Our target is a DUF2513 domain-containing protein from Azospirillum.

Target sequence: MPKPQYSSRLMVQGYLTQDQIMLLLTADPGTGEVYTQSADAPCAAPEWLVVECHDRGLITPGDGPGRWRLSPDGWDAWNALLD

Starting nanobody, numbered sequentially along the chain: EVQLVESGGGLVQPGGSLRLSCAASGRGFVILSMAWYRQAPGKGRELVAGITIVGTAKYADSVKGRFTISRDNAKNTLYLQMNSLRPEDTAVYYCAATAIDSTATEVRLSDISRYWGQGTLVTVSS

The predicted pose of the binder on its target:
Amino acid sequence: MPKPQYSSRLMVQGYLTQDQIMLLLTADPGTGEVYTQSADAPCAAPEWLVVECHDRGLITPGDGPGRWRLSPDGWDAWNALLD
Amino acid sequence: EVQLVESGGGLVQPGGSLRLSCAASGRGFVILSMAWYRQAPGKGRELVAGITIVGTAKYADSVKGRFTISRDNAKNTLYLQMNSLRPEDTAVYYCAATAIDSTATEVRLSDISRYWGQGTLVTVSS
Repeated sequence: MPKPQYSSRLMVQGYLTQDQIMLLLTADPGTGEVYTQSADAPCAAPEWLVVECHDRGLITPGDGPGRWRLSPDGWDAWNALLD
Repeated sequence: EVQLVESGGGLVQPGGSLRLSCAASGRGFVILSMAWYRQAPGKGRELVAGITIVGTAKYADSVKGRFTISRDNAKNTLYLQMNSLRPEDTAVYYCAATAIDSTATEVRLSDISRYWGQGTLVTVSS
């Protein structure tokens, strides 16, 4: 099968780190919400990683304080990681 | 490179259960996601269920509530528990995985590799 084409916005960024990949992979496939809170979760993202992913345009504020979800670029990356 | 070997297929009556397994082997890779696909005779291959390395799962609508995907990281093995089987579930089931080089500190999306098993046949018939 031919390889999928990537969006031009994501190709401008060039690459992801393994930490960024792991955060994106936490996303719920229905809502896009990523695990960013440390409460009782077995794995919580450190604040520096959340800031990094937001600065890269991969995640955007979600439905409340401290909550984050995939941006459109984040969805493009998520789909490529799972496809 | 990653090698995937499916097992657990067979003949089962409608309403029955089967558990498919997929053993993944290979060195130097991180397996980001694994999935089960199926292909019935004369039809295209379709996604049944997928699961990420962090445990997030998704399912085709036709199997929700009946099938459960899981992953045992210690055994590097993917499972599909299939309950309440129907004749339309008859197909060859394929294991698939996406992976990256474990030593890569920076990953281009074009460098993600995809691997397929050889398939295991599930027949649901009286």

All the structures and binding outcomes here are computational predictions, and none has been measured.

We begin with two mutations in the binder: valine in place of Thr56 in CDR2, and valine in place of Ile112 in CDR3. The threonine rests against the target's Pro29, the isoleucine against its Leu81. This variant outperforms the starting design in silico and becomes the reference, the design we build on and compare against. Val56 keeps Pro29 and adds the target's Thr26, while Val112 only grazes Leu81. Better nonpolar packing at position 56 may be the reason, though we cannot separate the two mutations.

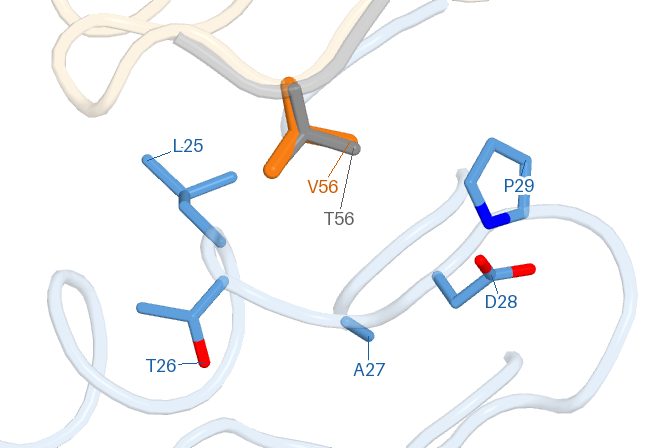
Valine in place of Thr56 near target Thr26 and Pro29, with the old side chain gray, the new one orange and target residues blue. In every panel, a dashed line is a polar contact in that particular model; the text goes by what most predictions agree on, which may be fewer bonds.

Next, in CDR1, comes aspartate in place of Ser33. The serine hydrogen-bonds to the backbone of target Leu81 and lies against Leu82. Predicted binding is far weaker, and the model finds no reliable placement for the binder. A carboxylate is probably costly beside leucines and backbone carbonyls, which do little to offset its charge.

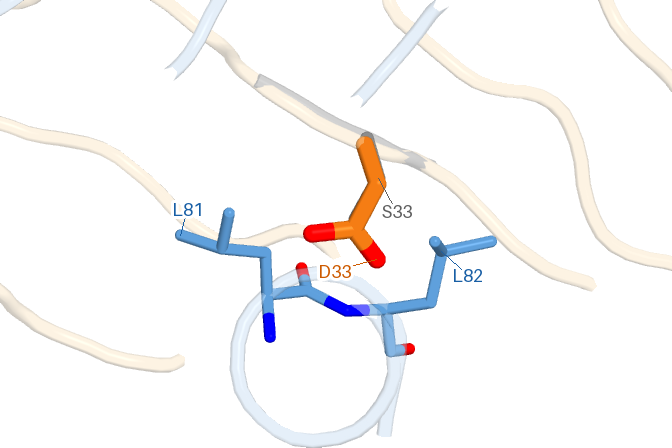
Aspartate in place of Ser33, overlaid on the reference pose beside target Leu81 and Leu82.

Now take glycine in place of Val54 in CDR2, with isoleucine in place of Val107 in CDR3. Val54 covers target Leu25 and Thr26. Val107 touches target Ile21 and pairs, backbone to backbone, with Leu16. The variant is a poorer predicted binder, and its pose is uncertain. Glycine removes a packing side chain and loosens the loop, which could explain the loss.

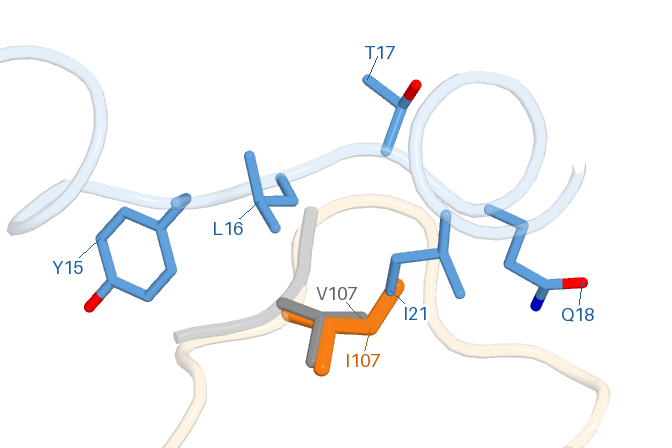
Isoleucine in place of Val107, with target Leu16, Gln18 and Ile21.

Isoleucine in place of Val107 appears again, this time with tyrosine in place of Ser102, a CDR3 residue whose backbone hydrogen-bonds to target Gln18. The pair is predicted to be tolerated, with no clear gain, so the reference stands. Both backbone bonds survive and Ile107 also reaches Gln18, while the binder's Thr52 loses touch with target Leu82. That makes glycine the likelier culprit in the previous variant.

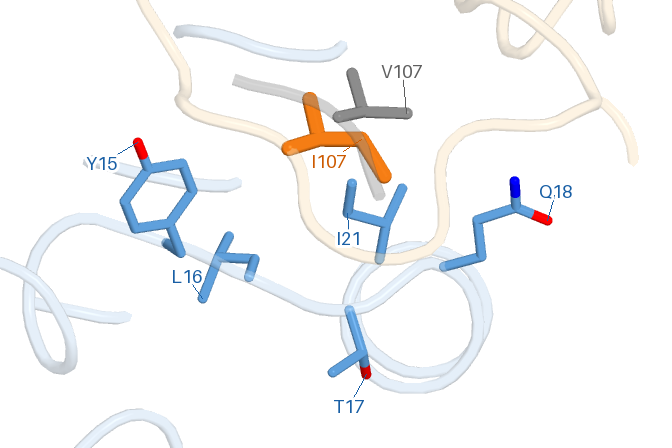
Isoleucine in place of Val107, alongside target Tyr15 through Gln18 and Ile21.

Consider tryptophan in place of Val107, the neighbor of target Ile21, together with glutamine in place of Thr98, which hydrogen-bonds from CDR3 to the backbone of target Leu81. This combination underperforms in silico, and we have no dependable view of its contacts. The indole may crowd the backbone pairing, or glutamine may be too long to reproduce threonine's bond.

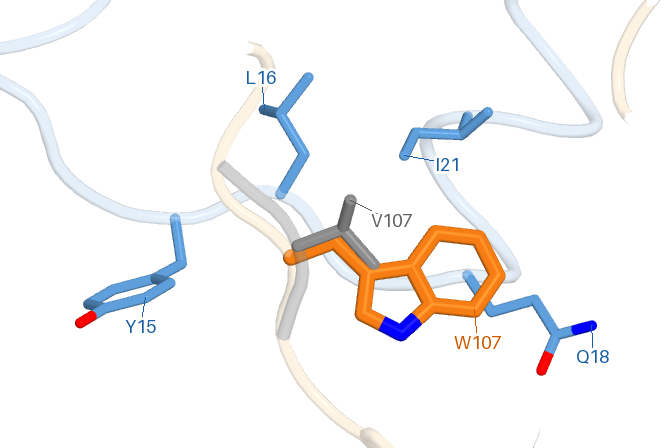
Tryptophan in place of Val107, near target Tyr15, Leu16 and Ile21.

Staying in CDR3, we have methionine in place of Ile100 and asparagine in place of Arg114. Ile100 leans on target Gln18, while Arg114 lies along target Asp83 and hydrogen-bonds to its backbone. The variant is predicted to bind much worse, with no settled pose. A short, neutral asparagine may fail to reach that acidic end of the target, though the flexible methionine could also contribute.

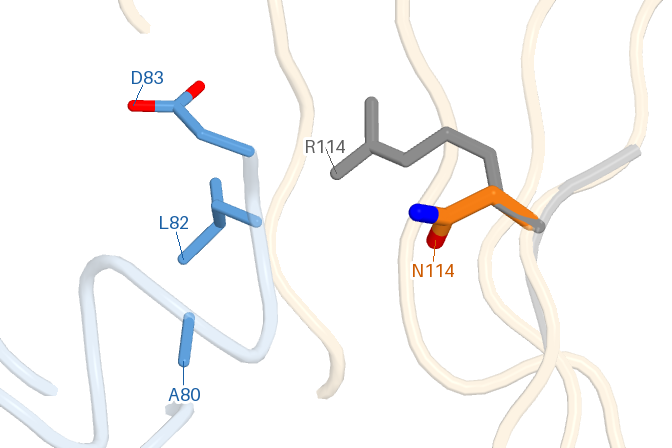
Asparagine in place of Arg114, overlaid on the reference pose near target Leu82 and Asp83.

Here is a single mutation, phenylalanine in place of Val107, where the binder meets target Leu16 and Ile21. Predicted binding is much weaker, and the binder cannot be placed with confidence. With isoleucine tolerated and both aromatic variants faring poorly, this site appears to suit a branched aliphatic side chain better than a rigid ring.

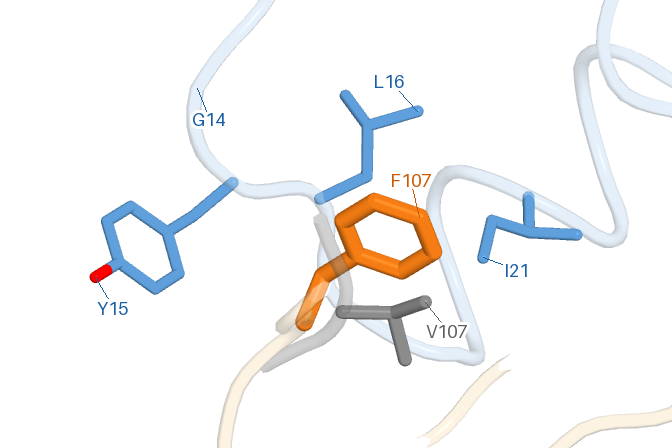
Phenylalanine in place of Val107, superimposed on the reference pose with target Tyr15, Leu16 and Ile21.

The next variant carries tryptophan in place of Thr98 and serine in place of Thr103, both in CDR3. Thr98 makes that bond to target Leu81, whereas Thr103 just brushes target Gln18. This is a far poorer predicted binder, with unresolved contacts. Suspicion falls on the tryptophan, which trades a small hydrogen-bonding group for a bulky ring, but neither mutation is tested alone.

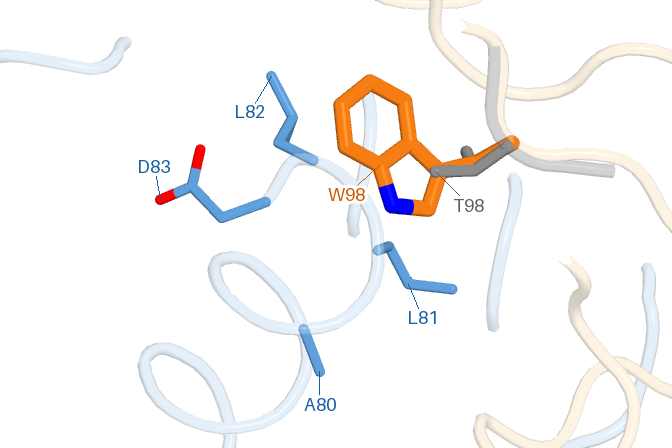
Tryptophan in place of Thr98, laid onto the reference pose beside target Ala80 through Asp83.

We turn to methionine in place of Leu32 in CDR1, with arginine in place of Asp101 in CDR3. Leu32 sits against Ile21 and Leu25 on a target helix, and Asp101 makes only glancing contact with target Gln18. The pair is predicted to be severely damaging and yields no trustworthy pose. Methionine may fit that hydrophobic surface less snugly, or the charge reversal may disturb CDR3.

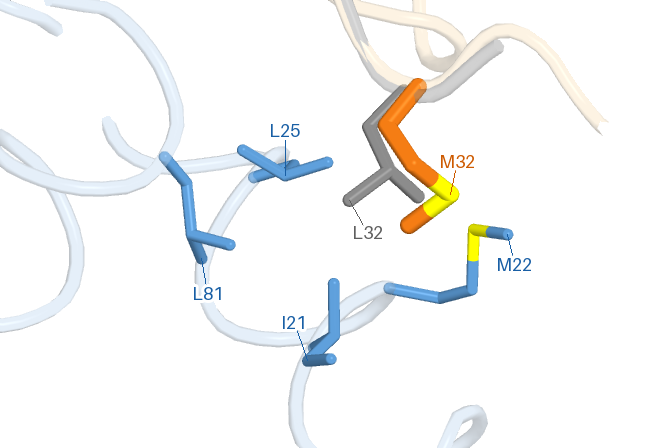
Methionine in place of Leu32, overlaid on the reference pose with target Ile21, Met22 and Leu25.

What about tyrosine in place of Val54, plus threonine in place of Leu109? Val54 meets target Leu25 and Thr26, and Leu109, in CDR3, nestles among target Leu16, Ala77, Ala80 and Leu81. In silico, the variant underperforms by a wide margin. Its geometry is uncertain, but a small polar threonine would plausibly leave that hydrophobic patch underfilled, and tyrosine may be too large for valine's place.

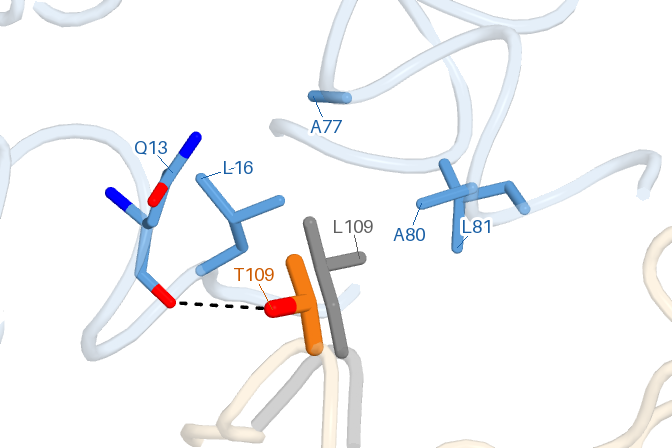
Threonine in place of Leu109, among target Leu16, Ala77, Ala80 and Leu81.

At the same two contact sites, we now have glutamine in place of Val54 and isoleucine in place of Leu109. This variant is predicted to bind worse than the reference, again without a clear pose. Glutamine brings a polar amide toward target Leu25, and isoleucine, although hydrophobic, branches differently from leucine. Either could spoil the fit.

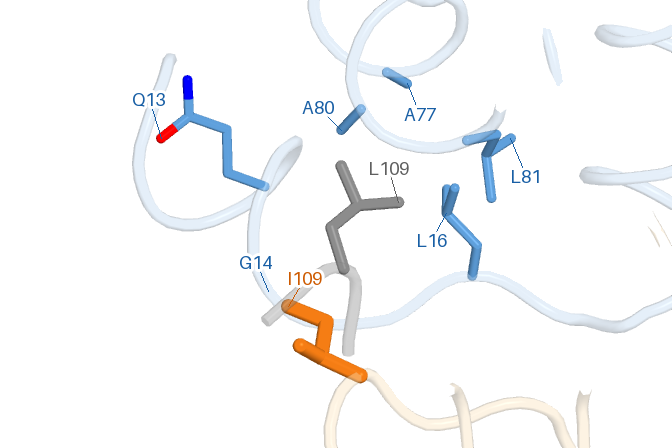
Isoleucine in place of Leu109, superimposed on the reference pose near target Leu16, Ala77, Ala80 and Leu81.

Next is phenylalanine in place of Val56, with histidine in place of Glu106 in CDR3. The valine contacts target Thr26 and Pro29, and the glutamate lies against target Tyr15. Predicted binding is weaker. The ring at position 56 may be awkward to accommodate, but without a reliable structure the contacts cannot tell us which mutation matters.

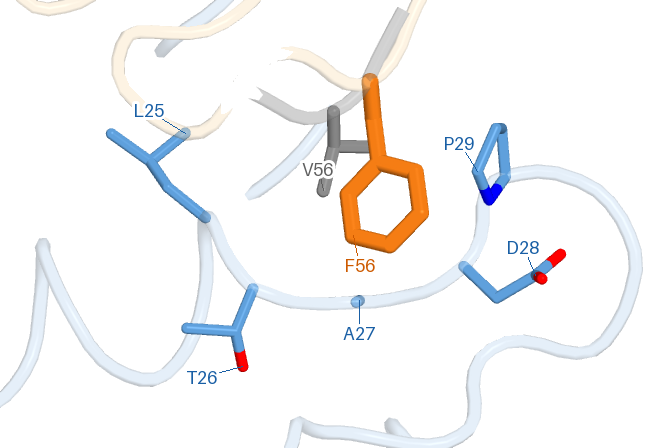
Phenylalanine in place of Val56, beside target Leu25 through Pro29.

Now we pair methionine in place of Ser33 with tryptophan in place of Arg108. Ser33 bonds to the backbone of target Leu81 and touches Leu82. Arg108, in CDR3, both rests on target Tyr15 and hydrogen-bonds to it. Predicted binding is essentially unchanged, and we keep the reference. Both hydrogen bonds disappear, but Met33 still touches Leu82, and Trp108 spans target Gly14 and Tyr15. Elsewhere, the binder's Arg114 gains a bond to the Leu82 backbone, while its Lys58 loses target Trp78. Gains and losses may simply cancel.

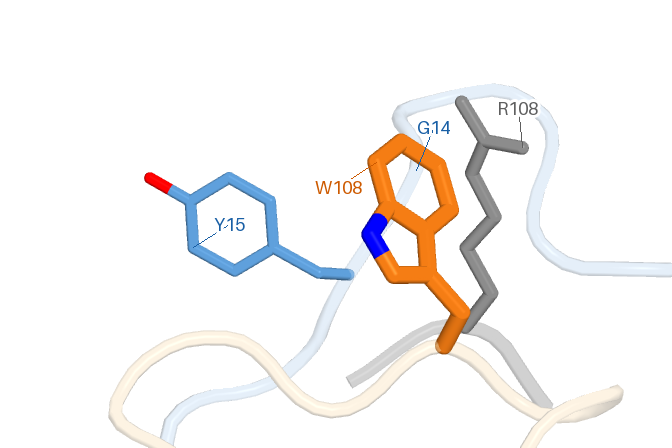
Tryptophan in place of Arg108, with target Gly14 and Tyr15.

Back in CDR2, we have asparagine in place of Val56, the residue against target Thr26 and Pro29. The result is a poorer predicted binder. Yet Asn56 keeps Pro29 and hydrogen-bonds to the target backbone at Leu25, Thr26 and Ala27. Meanwhile, the binder's Lys58 loses Pro29 and its Leu109 loses target Ala80. New hydrogen bonds must repay the cost of stripping water from polar groups, and these may not cover both that cost and the lost packing.

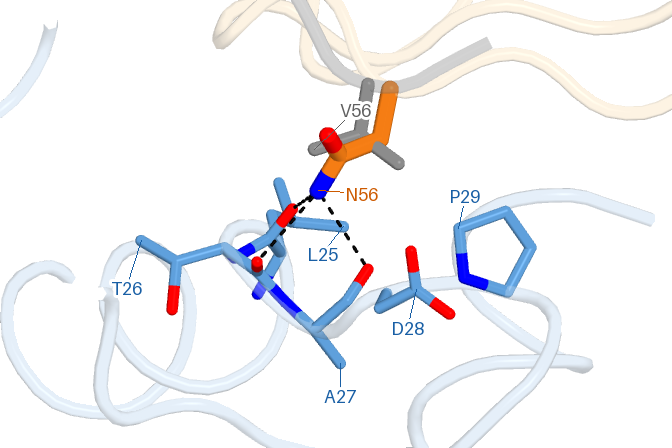
Asparagine in place of Val56, near target Leu25, Thr26, Ala27 and Pro29.

Take tyrosine in place of Arg108, the residue that touches and hydrogen-bonds to target Tyr15. This mutation is predicted to be advantageous, and it joins Val56 and Val112 in the reference. Tyr108 gives up the hydrogen bond but lies across target Gly14 and Tyr15. A flat ring probably suits the backbone that glycine leaves exposed. Tryptophan reaches the same residues without a net gain, although that variant also carries Met33.

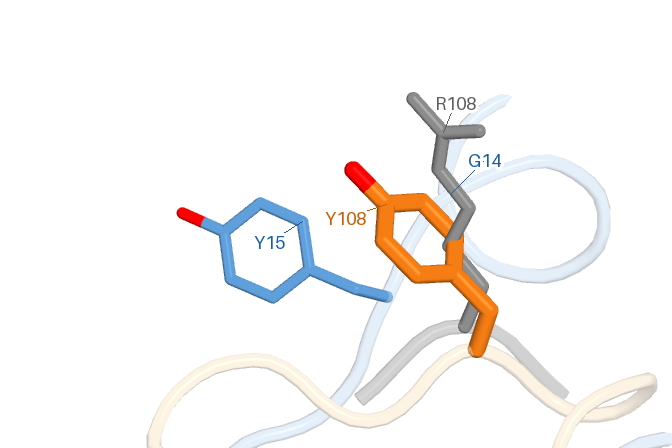
Tyrosine in place of Arg108, with target Gly14 and Tyr15.

On this background come leucine in place of Val54 and histidine in place of Ser102. Val54 sits on target Leu25 and Thr26, and Ser102 holds target Gln18 through a backbone bond. The variant is predicted to bind far worse, and its placement is unclear. Since position 102 accepts tyrosine in an earlier pairing, the longer leucine is the likelier problem, though histidine is not ruled out.

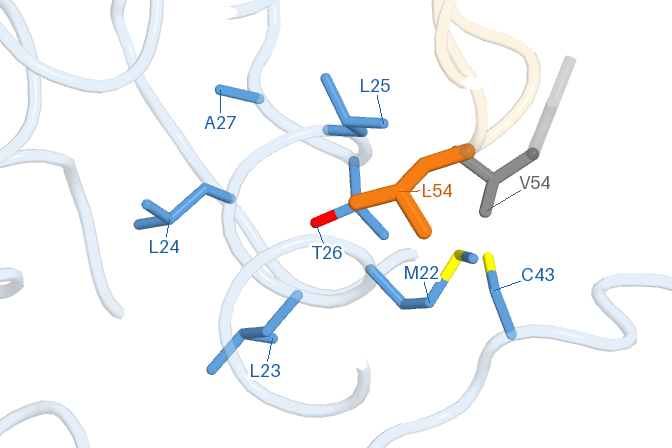
Leucine in place of Val54, laid onto the reference pose near target Met22, Leu25 and Thr26.

Now consider arginine in place of Lys58 in CDR2, and arginine in place of Glu106. Lys58 contacts target Pro29 and Trp78, and Glu106 contacts target Tyr15. Predicted binding is much stronger, and both mutations enter the reference. Arg58 keeps lysine's partners and adds target Leu82, which the binder's Thr98 now touches too, while Arg106 stays on Tyr15. Broad guanidinium groups may pack well beside these aromatic residues, and added positive charge may suit a target that is acidic overall. The credit belongs to the pair.

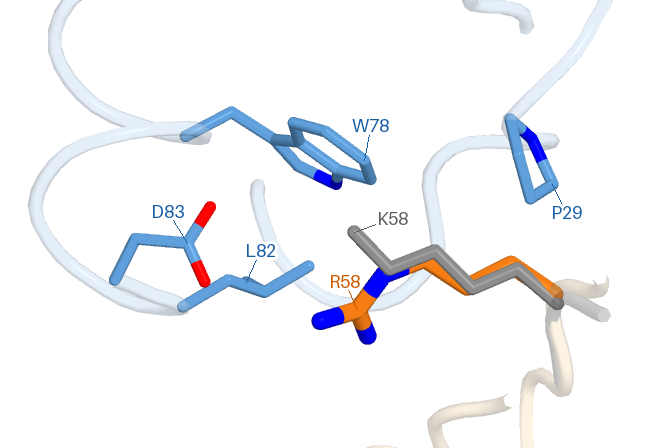
Arginine in place of Lys58, among target Pro29, Trp78, Leu82 and Asp83.

That variant is the best of the series and a far better predicted binder than the start, with a confidently modelled interface. It carries Val56, Arg58, Arg106, Tyr108 and Val112.

Final sequence: EVQLVESGGGLVQPGGSLRLSCAASGRGFVILSMAWYRQAPGKGRELVAGITIVGVARYADSVKGRFTISRDNAKNTLYLQMNSLRPEDTAVYYCAATAIDSTATRVYLSDVSRYWGQGTLVTVSS

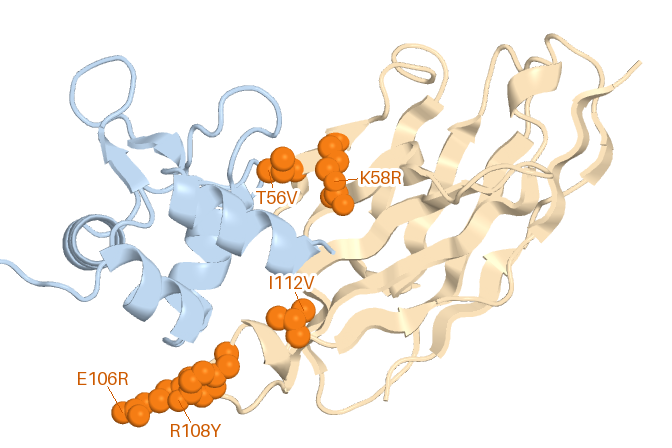
The final complex, with the target pale blue, the binder pale orange and the side chains that differ from the start as orange spheres.

So what does this target want? The predictions favor closely fitting aliphatic side chains on its helices: the binder's Leu32, Ile53, Val54 and Val107 along target Ile21, Met22, Leu25 and Thr26, and its Leu109 against target Ala77, Ala80 and Leu81. Around these, they favor valine at binder position 56, tyrosine at 108, and arginines together at 58 and 106. They also favor keeping the hydrogen bonds from the CDR3 backbone to target Leu16 and Gln18, and from the binder's Thr98 and Arg114 to the target backbone at Leu81 and Asp83.

In the binder, the predictions argue most directly against aspartate at 33, phenylalanine at 107 and asparagine at 56. From paired mutations only, they also discourage replacing Val54 or Leu109, enlarging Thr98 and shortening Arg114. Overall, they favor side chains that match the shape of this surface over those that merely add bulk or hydrogen bonds.